A helical surface that mixes leucines and isoleucines with charged side chains poses a double problem: a binder has to cover the hydrocarbon while leaving the polar groups either a partner or access to water. The site studied here was such a surface, on ATP synthase subunit delta from an unclassified Nitrospinota, and the binder was a nanobody. Nothing was measured in the laboratory; all structures and effects on binding were computed.

Target sequence: MIGTLLARRYAKALFEVVKKADGAIEGNFEKVSQELKSFCTLLEDNPGLQSIFYNPSISIHHKKKLLEELIQRTGPLPVVANFITLLLEKGRLRNLSIIASVFEQLSYQILNKAQATVTAAWPLSEKEELELKAKLHALTGAKEVILSLKTDPQLIGGMVVQIGSTVYDGSLKRQLENLKEELIRR

Starting nanobody, numbered sequentially along the chain: QVQLQESGGGLVQAGGSLRLSCAASGTISSILYMGWYRQAPGKQREWVAGITLSGITDYADFVKGRFTISRDNAKNTVFLQMNSLKPEDTAVYYCNRFDGFGKSGRGPWGKGTQVTVSS

Predicted complex (target, then binder):
């Protein structure tokens, strides 16, 4: 179906816009993906609304007014609002479900880069950062690990590592403490 | 908070007409979309007609040319004029609203109004 190739082009274009605007922050990709899916669900659950958008006898002006009202009430990210409006203008709104699916797949591929937020009581040395990155690379299997280091003086002992929505605070804390002890001995 | 009450159903011979009403407890000017739906015994509920806040109407293929949806904001009422009725139009007719919250046309549904078309 030609729609799959078309969907890939639109999804890649949206992906590049989101990537450029936010420097590949995973949260924004996930939010954009969720908002696209939510709009698909809204249309699927409201066949009358869907019928209006798909009816060629209804002018693009009227369809845009309806879409503007939906956007005002649902409040999606501006990039999502602009993208859905573009699809409507290009007669591609029927392809939104496929486009959203491809966008999600692209987002998963970039998430093969693991971003780890590390919260510790004290700043890590450069050597400790390299060893932590190596351990997290081995743990995650990700192609690249990007560390975001935070210091929380109220954290009494240990270290909390968060990768995406997953928190490693049990076995990883023990591994990092063993590494820290080895560094202190040497 | 807008509550909706369907009325105007009844028994009519094939070829006849009925006018359904959907009365709102509050102003309908805040409702983005109003839809009429129907459910025959043993069948799934299906969309029949809809009207937007700006007055754009659309219809399911099986009622085009026979049914007309309209709204009267002064009376807080949406109407479905049903002409040239057929026995297959026999169903309970429901209205429902969509106000943009991301809620679907799933409900809550009212009691509906029964339309019965005899052959």
């Amino acid at each position: 179906m030609i729609g799959t190739l078309l969907a890939r082009r639109y999804a890649k274009a949206l992906f590049e816009v989101v990537k450029k605007a936010d420097g590949a922050i995973e949260g924004n990709f996930e939010k954009v993906s969720q908002e696209l899916k939510s709009f698909c669900t809204l249309l699927e659950d409201n066949p009358g609304l869907q019928s209006i958008f798909y009816n060629p006898s209804i002018s693009i002006h009227h369809k845009k007014k309806l879409l503007e009202e939906l956007i005002q009430r649902t409040g999606p990210l501006p990039v999502v609002a602009n993208f859905i409006t573009l699809l409507l203008e290009k007669g591609r709104l029927r392809n939104l479900s496929i486009i959203a699916s491809v966008f999600e797949q692209l987002s998963y591929q970039i998430l093969n880069k693991a971003q780890a937020t590390v919260t510790a009581a004290w700043p890590l040395s450069e050597k400790e950062e390299l060893e932590l990155k190596a351990k997290l690379h081995a743990l995650t299997g990700a192609k690249e690990v990007i560390l975001s280091l935070k210091t929380d003086p109220q954290l009494i002992g240990g270290m909390v590592v968060q990768i995406g929505s997953t928190v490693y605070d049990g076995s990883l804390k023990r591994q990092l403490e063993n590494l820290k002890e080895e560094l202190i001995r040497r | 908070q807008v509550q909706l009450q369907e009325s105007g159903g009844g028994l009519v011979q094939a070829g006849g007409s009925l006018r359904l009403s959907c009365a709102a407890s509050g102003t309908i000017s805040s409702i983005l979309y109003m839809g009429w739906y129907r459910q025959a015994p043993g069948k799934q509920r299906e969309w029949v007609a809809g009207i937007t806040l700006s007055g754009i109407t659309d219809y399911a293929d099986f009622v085009k040319g026979r049914f007309t949806i309209s709204r009267d904001n002064a009376k807080n009422t949406v109407f479905l004029q049903m002409n040239s009725l057929k026995p297959e139009d026999t169903a309970v007719y429901y209205c429902n609203r969509f106000d943009g919250f991301g809620k679907s046309g799933r409900g809550p549904w009212g009691k509906g109004t029964q339309v019965t078309v005899s052959s």

At the start, binder Leu32, Tyr33 and Phe98 covered a patch that included target Leu42, Leu49, Ile52, Leu66 and Leu70. Binder Asp58 hydrogen-bonded to target Ser51 and Asn55, and binder Arg106 formed a salt bridge with target Asp45. Each trial altered the best design so far, called the template.

## Trial 1: positions 30 and 54

Ser30Asn/Ser54Phe was classified by prediction as affinity-enhancing. In CDR2, Ser54 had made no lasting contact, whereas the phenylalanine lay against target Lys65, Leu66 and Glu69, and neighbouring binder Leu53 also came to rest on that glutamate. In CDR1, Asn30 kept the serine's backbone hydrogen bond to target Arg73. A ring covering a leucine and the carbon stems of charged residues was the likelier source of the gain, though neither change was tested alone. Both entered the template.

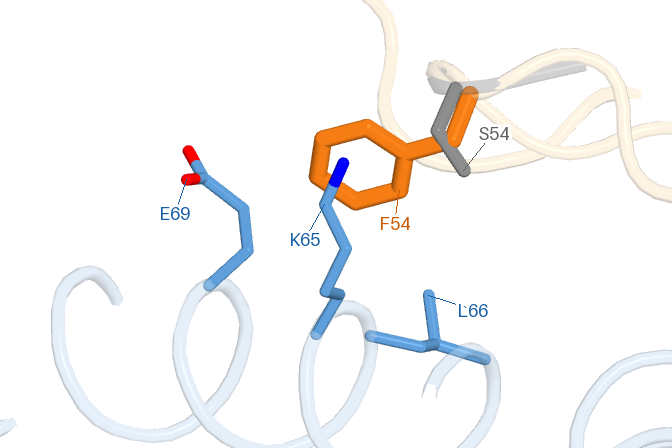
Ser54Phe beside target Lys65, Leu66 and Glu69, with the old side chain gray, the new one orange and target residues blue. Only one of the repeated predictions is pictured each time, with dashes for its possible hydrogen bonds; the text counts only contacts that most of the models share.

## Trial 2: positions 30 and 32

The Asn30Trp/Leu32Tyr variant was predicted to bind far less tightly than the template. Binder Leu32 had rested on target Leu66, Glu69 and Leu70, but the variant could not be placed reliably, so its contacts were unknown. Enlarging both CDR1 residues may have crowded this helix. The template stood.

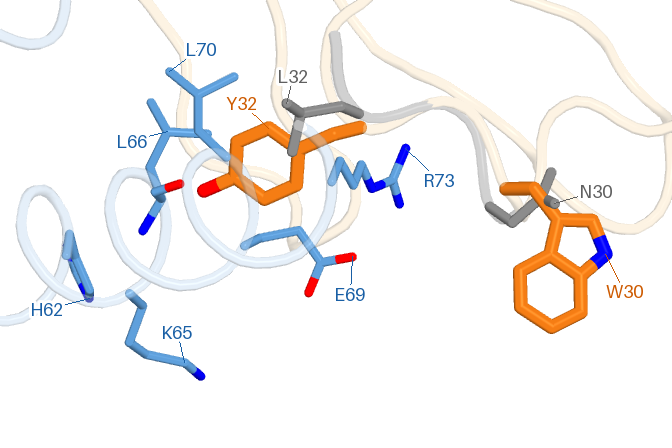
Asn30Trp/Leu32Tyr laid onto the earlier design's pose, near target Leu66, Glu69, Leu70 and Arg73.

## Trial 3: positions 58 and 104

The binder was altered by Asp58Trp/Ser104Gln, and its modelled grip was greatly loosened. In the template, CDR2 Asp58 hydrogen-bonded to target Ser51 and Asn55, and CDR3 Ser104 to target Asn46. No trustworthy complex emerged for the variant, so disruption of these bonds by larger side chains remained a conjecture. Neither change was kept.

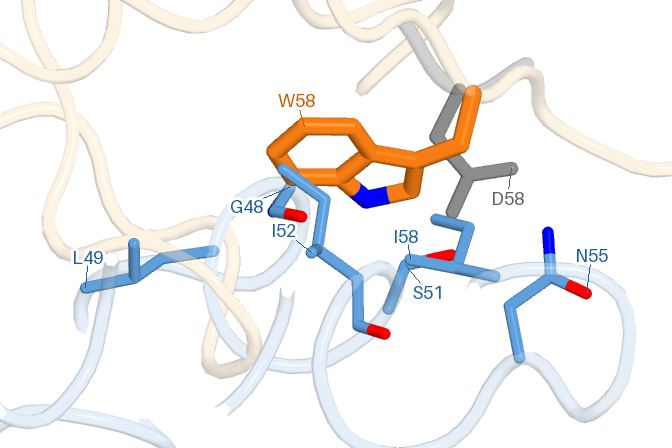
Asp58Trp laid onto the earlier design's pose, near target Gly48, Ser51, Ile52 and Asn55.

## Trial 4: positions 58 and 106

With Asp58Asn/Arg106Leu engineered into the binder, the target was expected to find it a tighter partner. Binder Asn58 kept the bond to target Ser51, gave up Asn55, and gained a hydrogen bond to the backbone of Gly48 and packing against Ile52. Unlike a carboxylate, an amide can donate a hydrogen bond, and it is cheaper to bury, which may have suited this spot. In CDR3, Leu106 only grazed target Asn46, and the salt bridge to Asp45 was gone. The pair improved despite that loss and was carried forward.

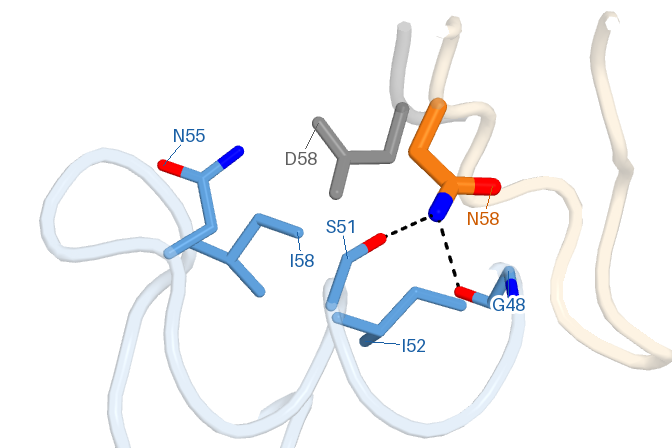
Asp58Asn among target Gly48, Ser51, Ile52, Asn55 and Ile58.

## Trial 5: positions 29 and 54

For Ser29Ala/Phe54His, the computed classification was roughly affinity-neutral. Position 29 in CDR1 had no stable contact before or after. His54 still lay on target Lys65 but no longer on Leu66 or Glu69, suggesting that a smaller, more polar ring could serve here. The template was retained.

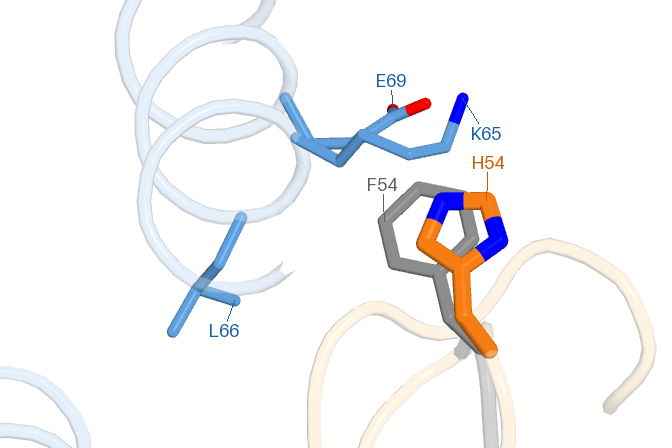
Phe54His beside target Lys65, Leu66 and Glu69.

## Trial 6: positions 53 and 100

The complex with the Leu53Ile/Gly100Arg variant was modelled as about as tight as the template's. Leu53 had leaned on target Glu69, while the isoleucine only brushed Arg73. In CDR3, Gly100 had skimmed target Leu70, Arg73 and Thr74, and the arginine found no lasting partner. A new hydrogen bond from binder Tyr33 to the backbone of target Gly48 may have offset these losses. The changes were not adopted.

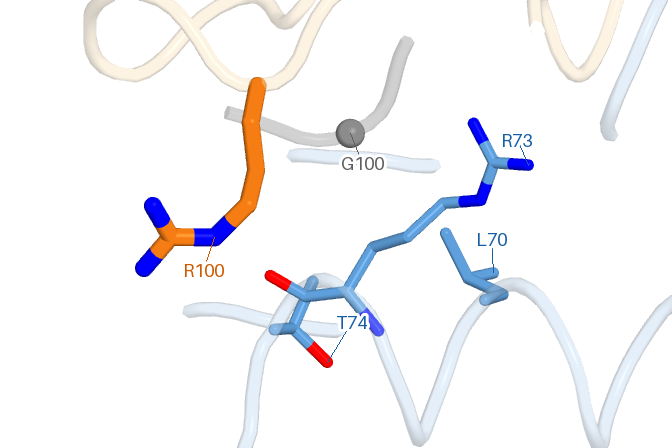
Gly100Arg near target Leu70, Arg73 and Thr74.

## Trial 7: positions 30 and 106

Altering the binder by Asn30Tyr/Leu106His loosened its predicted grip. Tyr30 preserved the backbone bond to target Arg73, and position 106 traded a faint touch on target Asn46 for one on Asp45. Binder Lys103 and Ser104 even gained contacts, so the interface did not explain the decline. The pair was dropped.

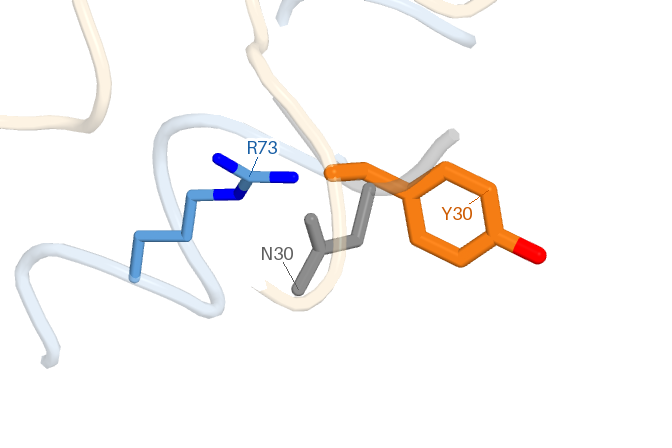
Asn30Tyr beside target Arg73.

## Trial 8: positions 58 and 103

With Asn58Tyr/Lys103Leu built in, the nanobody was predicted to be a much looser partner. Tyr58 spread across target Ser51, Ile52, Asn55 and Ile58 and hydrogen-bonded to Asn55, but the bonds to Gly48 and Ser51 disappeared, and binder Ile56 came off target Ile58. CDR3 position 103 hardly reached target Leu42 in either form. The ring probably displaced better interactions than it supplied, and the template stayed.

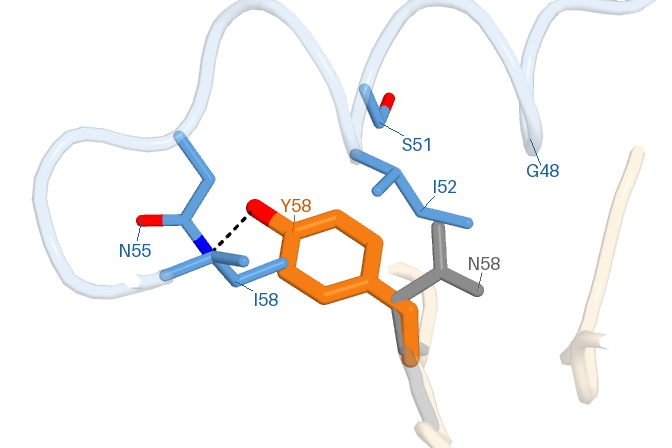
Asn58Tyr among target Gly48, Ser51, Ile52, Asn55 and Ile58.

## Trial 9: positions 98 and 104

Phe98Tyr/Ser104Gly was classed as approximately neutral for predicted affinity. In CDR3, Tyr98 covered target Leu42, Asn46, Leu49 and Leu70 as the phenylalanine had, so the hydroxyl seemed tolerated. Gly104 lost the backbone hydrogen bond to target Asn46, while binder Asn30 gained a bond to target Arg73 and framework Trp47 regained contact with target Ser51. Neither change was carried on.

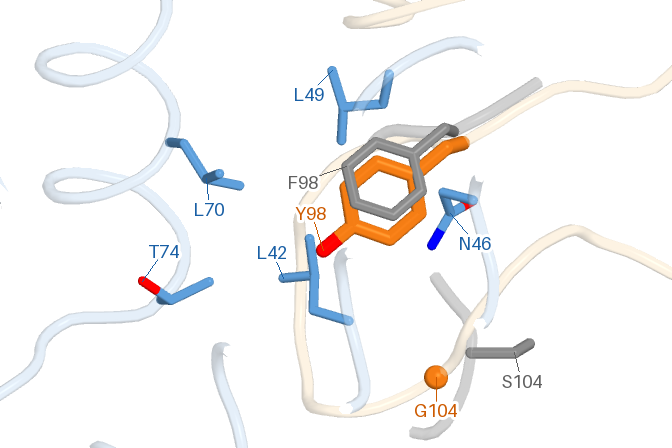
Phe98Tyr/Ser104Gly with target Leu42, Asn46, Leu49, Leu70 and Thr74.

## Trial 10: positions 32 and 53

The Leu32Phe/Leu53Glu variant was computed to bind less tightly than the template. Phe32 kept the leucine's contacts and added target Arg73. Glu53, however, put a negative charge next to target Glu69, where leucine had packed, and binder Thr52, Phe54 and Phe101 each lost contact with a residue of that helix. Repulsion was a plausible cause, although the larger ring could have contributed. Both were discarded.

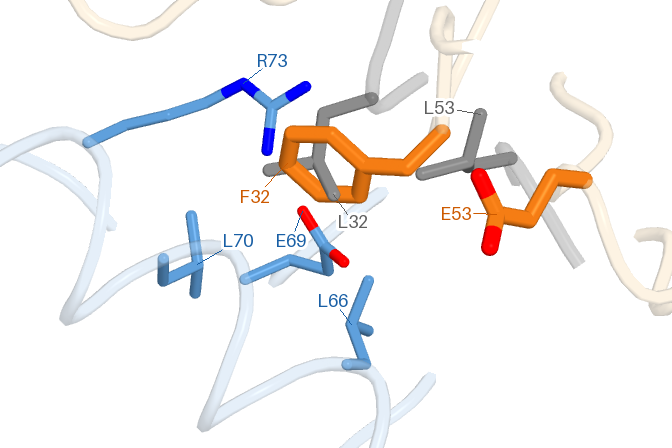
Leu32Phe/Leu53Glu beside target Leu66, Glu69, Leu70 and Arg73.

## Trial 11: positions 33 and 106

The binder received Tyr33Trp/Leu106Glu, and its computed hold weakened sharply. In CDR1, Trp33 met target Gly48, Leu49 and Ile52 as tyrosine had, but binder Asn58 lost its bond to the target Gly48 backbone and bonded to Asn55 instead. Glu106 no longer brushed target Asn46. The bulkier ring may have shifted Asn58, and an acid may have been unwelcome near target Asp45. The template was unchanged.

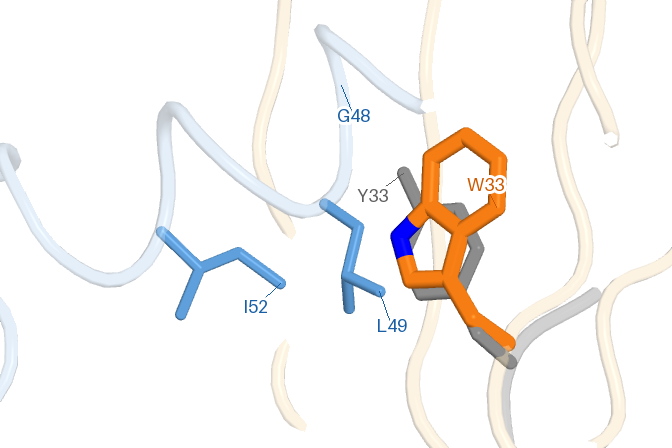
Tyr33Trp against target Gly48, Leu49 and Ile52.

## Trial 12: positions 54 and 99

Given Phe54Val/Asp99Glu, the target was expected to find the binder a far looser partner. Val54 lost the ring's packing on target Lys65, Leu66 and Glu69, presumably for lack of reach. In CDR3, the backbone hydrogen bond of Asp99 to target Arg73 dwindled to a glancing contact with glutamate, and binder Phe101 also left that arginine. Either change could have been responsible, and neither was kept.

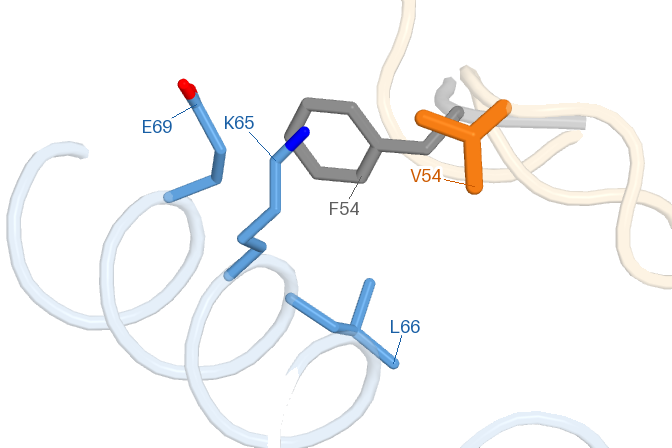
Phe54Val beside target Lys65, Leu66 and Glu69.

## Trial 13: positions 32 and 98

Leu32Tyr/Phe98Tyr was classified by prediction as strongly affinity-reducing. The original residues had both touched target Leu70 within the hydrophobic patch, and the variant had no dependable placement. Because Tyr98 had been tolerated in trial 9 and Tyr32 had featured in the similar collapse of trial 2, suspicion fell on Tyr32, whose bulk and hydroxyl may fit poorly among leucines. The variant was set aside.

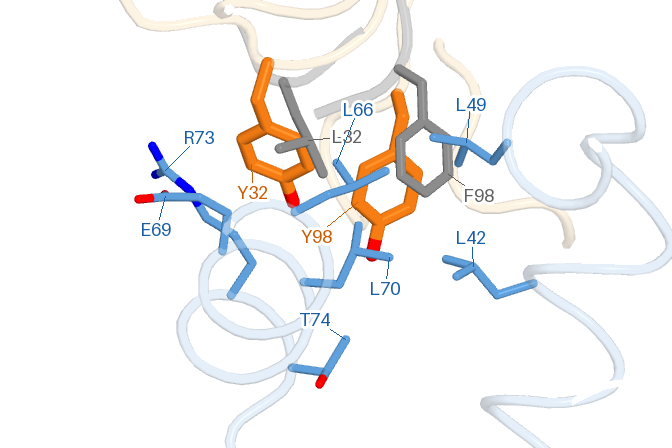
Leu32Tyr/Phe98Tyr with target Leu42, Leu49, Leu66, Glu69 and Leu70.

## Trial 14: positions 33 and 101

The complex with the Tyr33Asn/Phe101Trp variant was predicted to be much weaker than the template's. Tyr33 had covered target Gly48, Leu49 and Ile52, and CDR3 Phe101 had lain on target Arg73. The new arrangement was too uncertain to read, but a short, polar asparagine would probably leave the tyrosine's patch uncovered. The template remained.

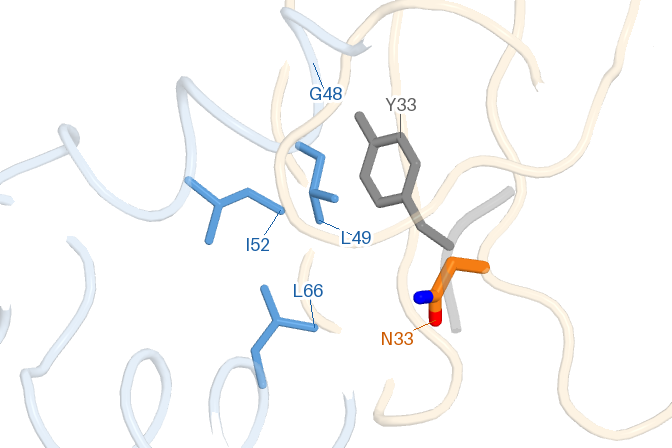
Tyr33Asn laid onto the earlier design's pose, near target Gly48, Leu49, Ile52 and Leu66.

## Trial 15: positions 31 and 101

The binder was altered by Ile31Ala/Phe101Lys, which tightened its modelled grip. CDR1 position 31 only skimmed target Arg73 before and after, and Lys101 gave up the ring's packing on that arginine without finding another partner. These contacts did not account for the gain. Binder Asp99 now formed a salt bridge with target Arg73, so removing nearby bulk may have helped indirectly. Both changes were kept.

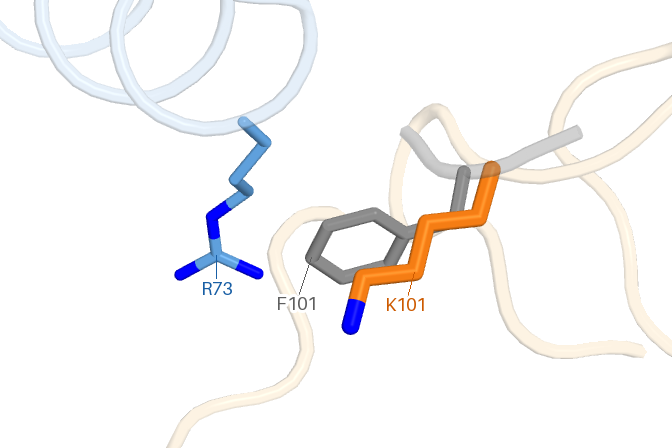
Phe101Lys near target Arg73.

## The resulting design

The best design overall came from trial 15 and carried Ser30Asn/Ile31Ala/Ser54Phe/Asp58Asn/Phe101Lys/Arg106Leu. It was predicted to bind far better than the starting nanobody, with a confidently modelled interface.

Final sequence: QVQLQESGGGLVQAGGSLRLSCAASGTISNALYMGWYRQAPGKQREWVAGITLFGITNYADFVKGRFTISRDNAKNTVFLQMNSLKPEDTAVYYCNRFDGKGKSGLGPWGKGTQVTVSS

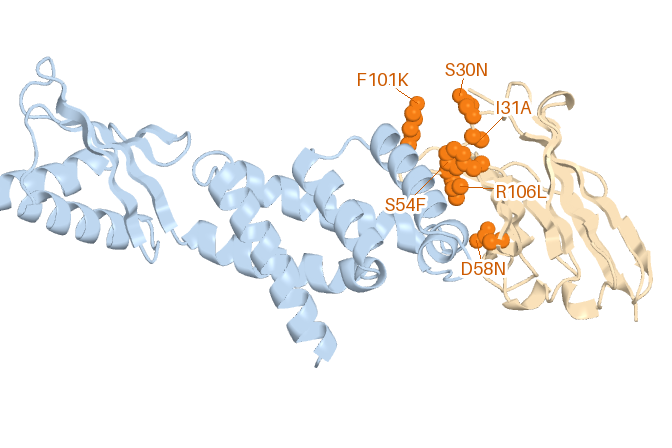
The whole final complex, with the target pale blue, the binder pale orange and side chains that differ from the start as orange spheres.

## What the predictions favored

The predictions favored a hydrophobic core of closely matched size: leucine at binder position 32 against target Leu66 and Leu70, tyrosine at 33 over target Gly48, Leu49 and Ile52, and phenylalanine or tyrosine at 98. Around it, they favored a ring at 54 on target Lys65, a small amide at 58 bonding to target Gly48 and Ser51, and aspartate at 99 facing target Arg73. Neither a ring at 101 nor a salt bridge from 106 was required.

Since changes came in pairs, individual assignments remained inferences. On that footing, the things to avoid were larger rings at 32, 33 or 58, a small polar residue at 33, a short branched one at 54, and an acid at 53 beside target Glu69.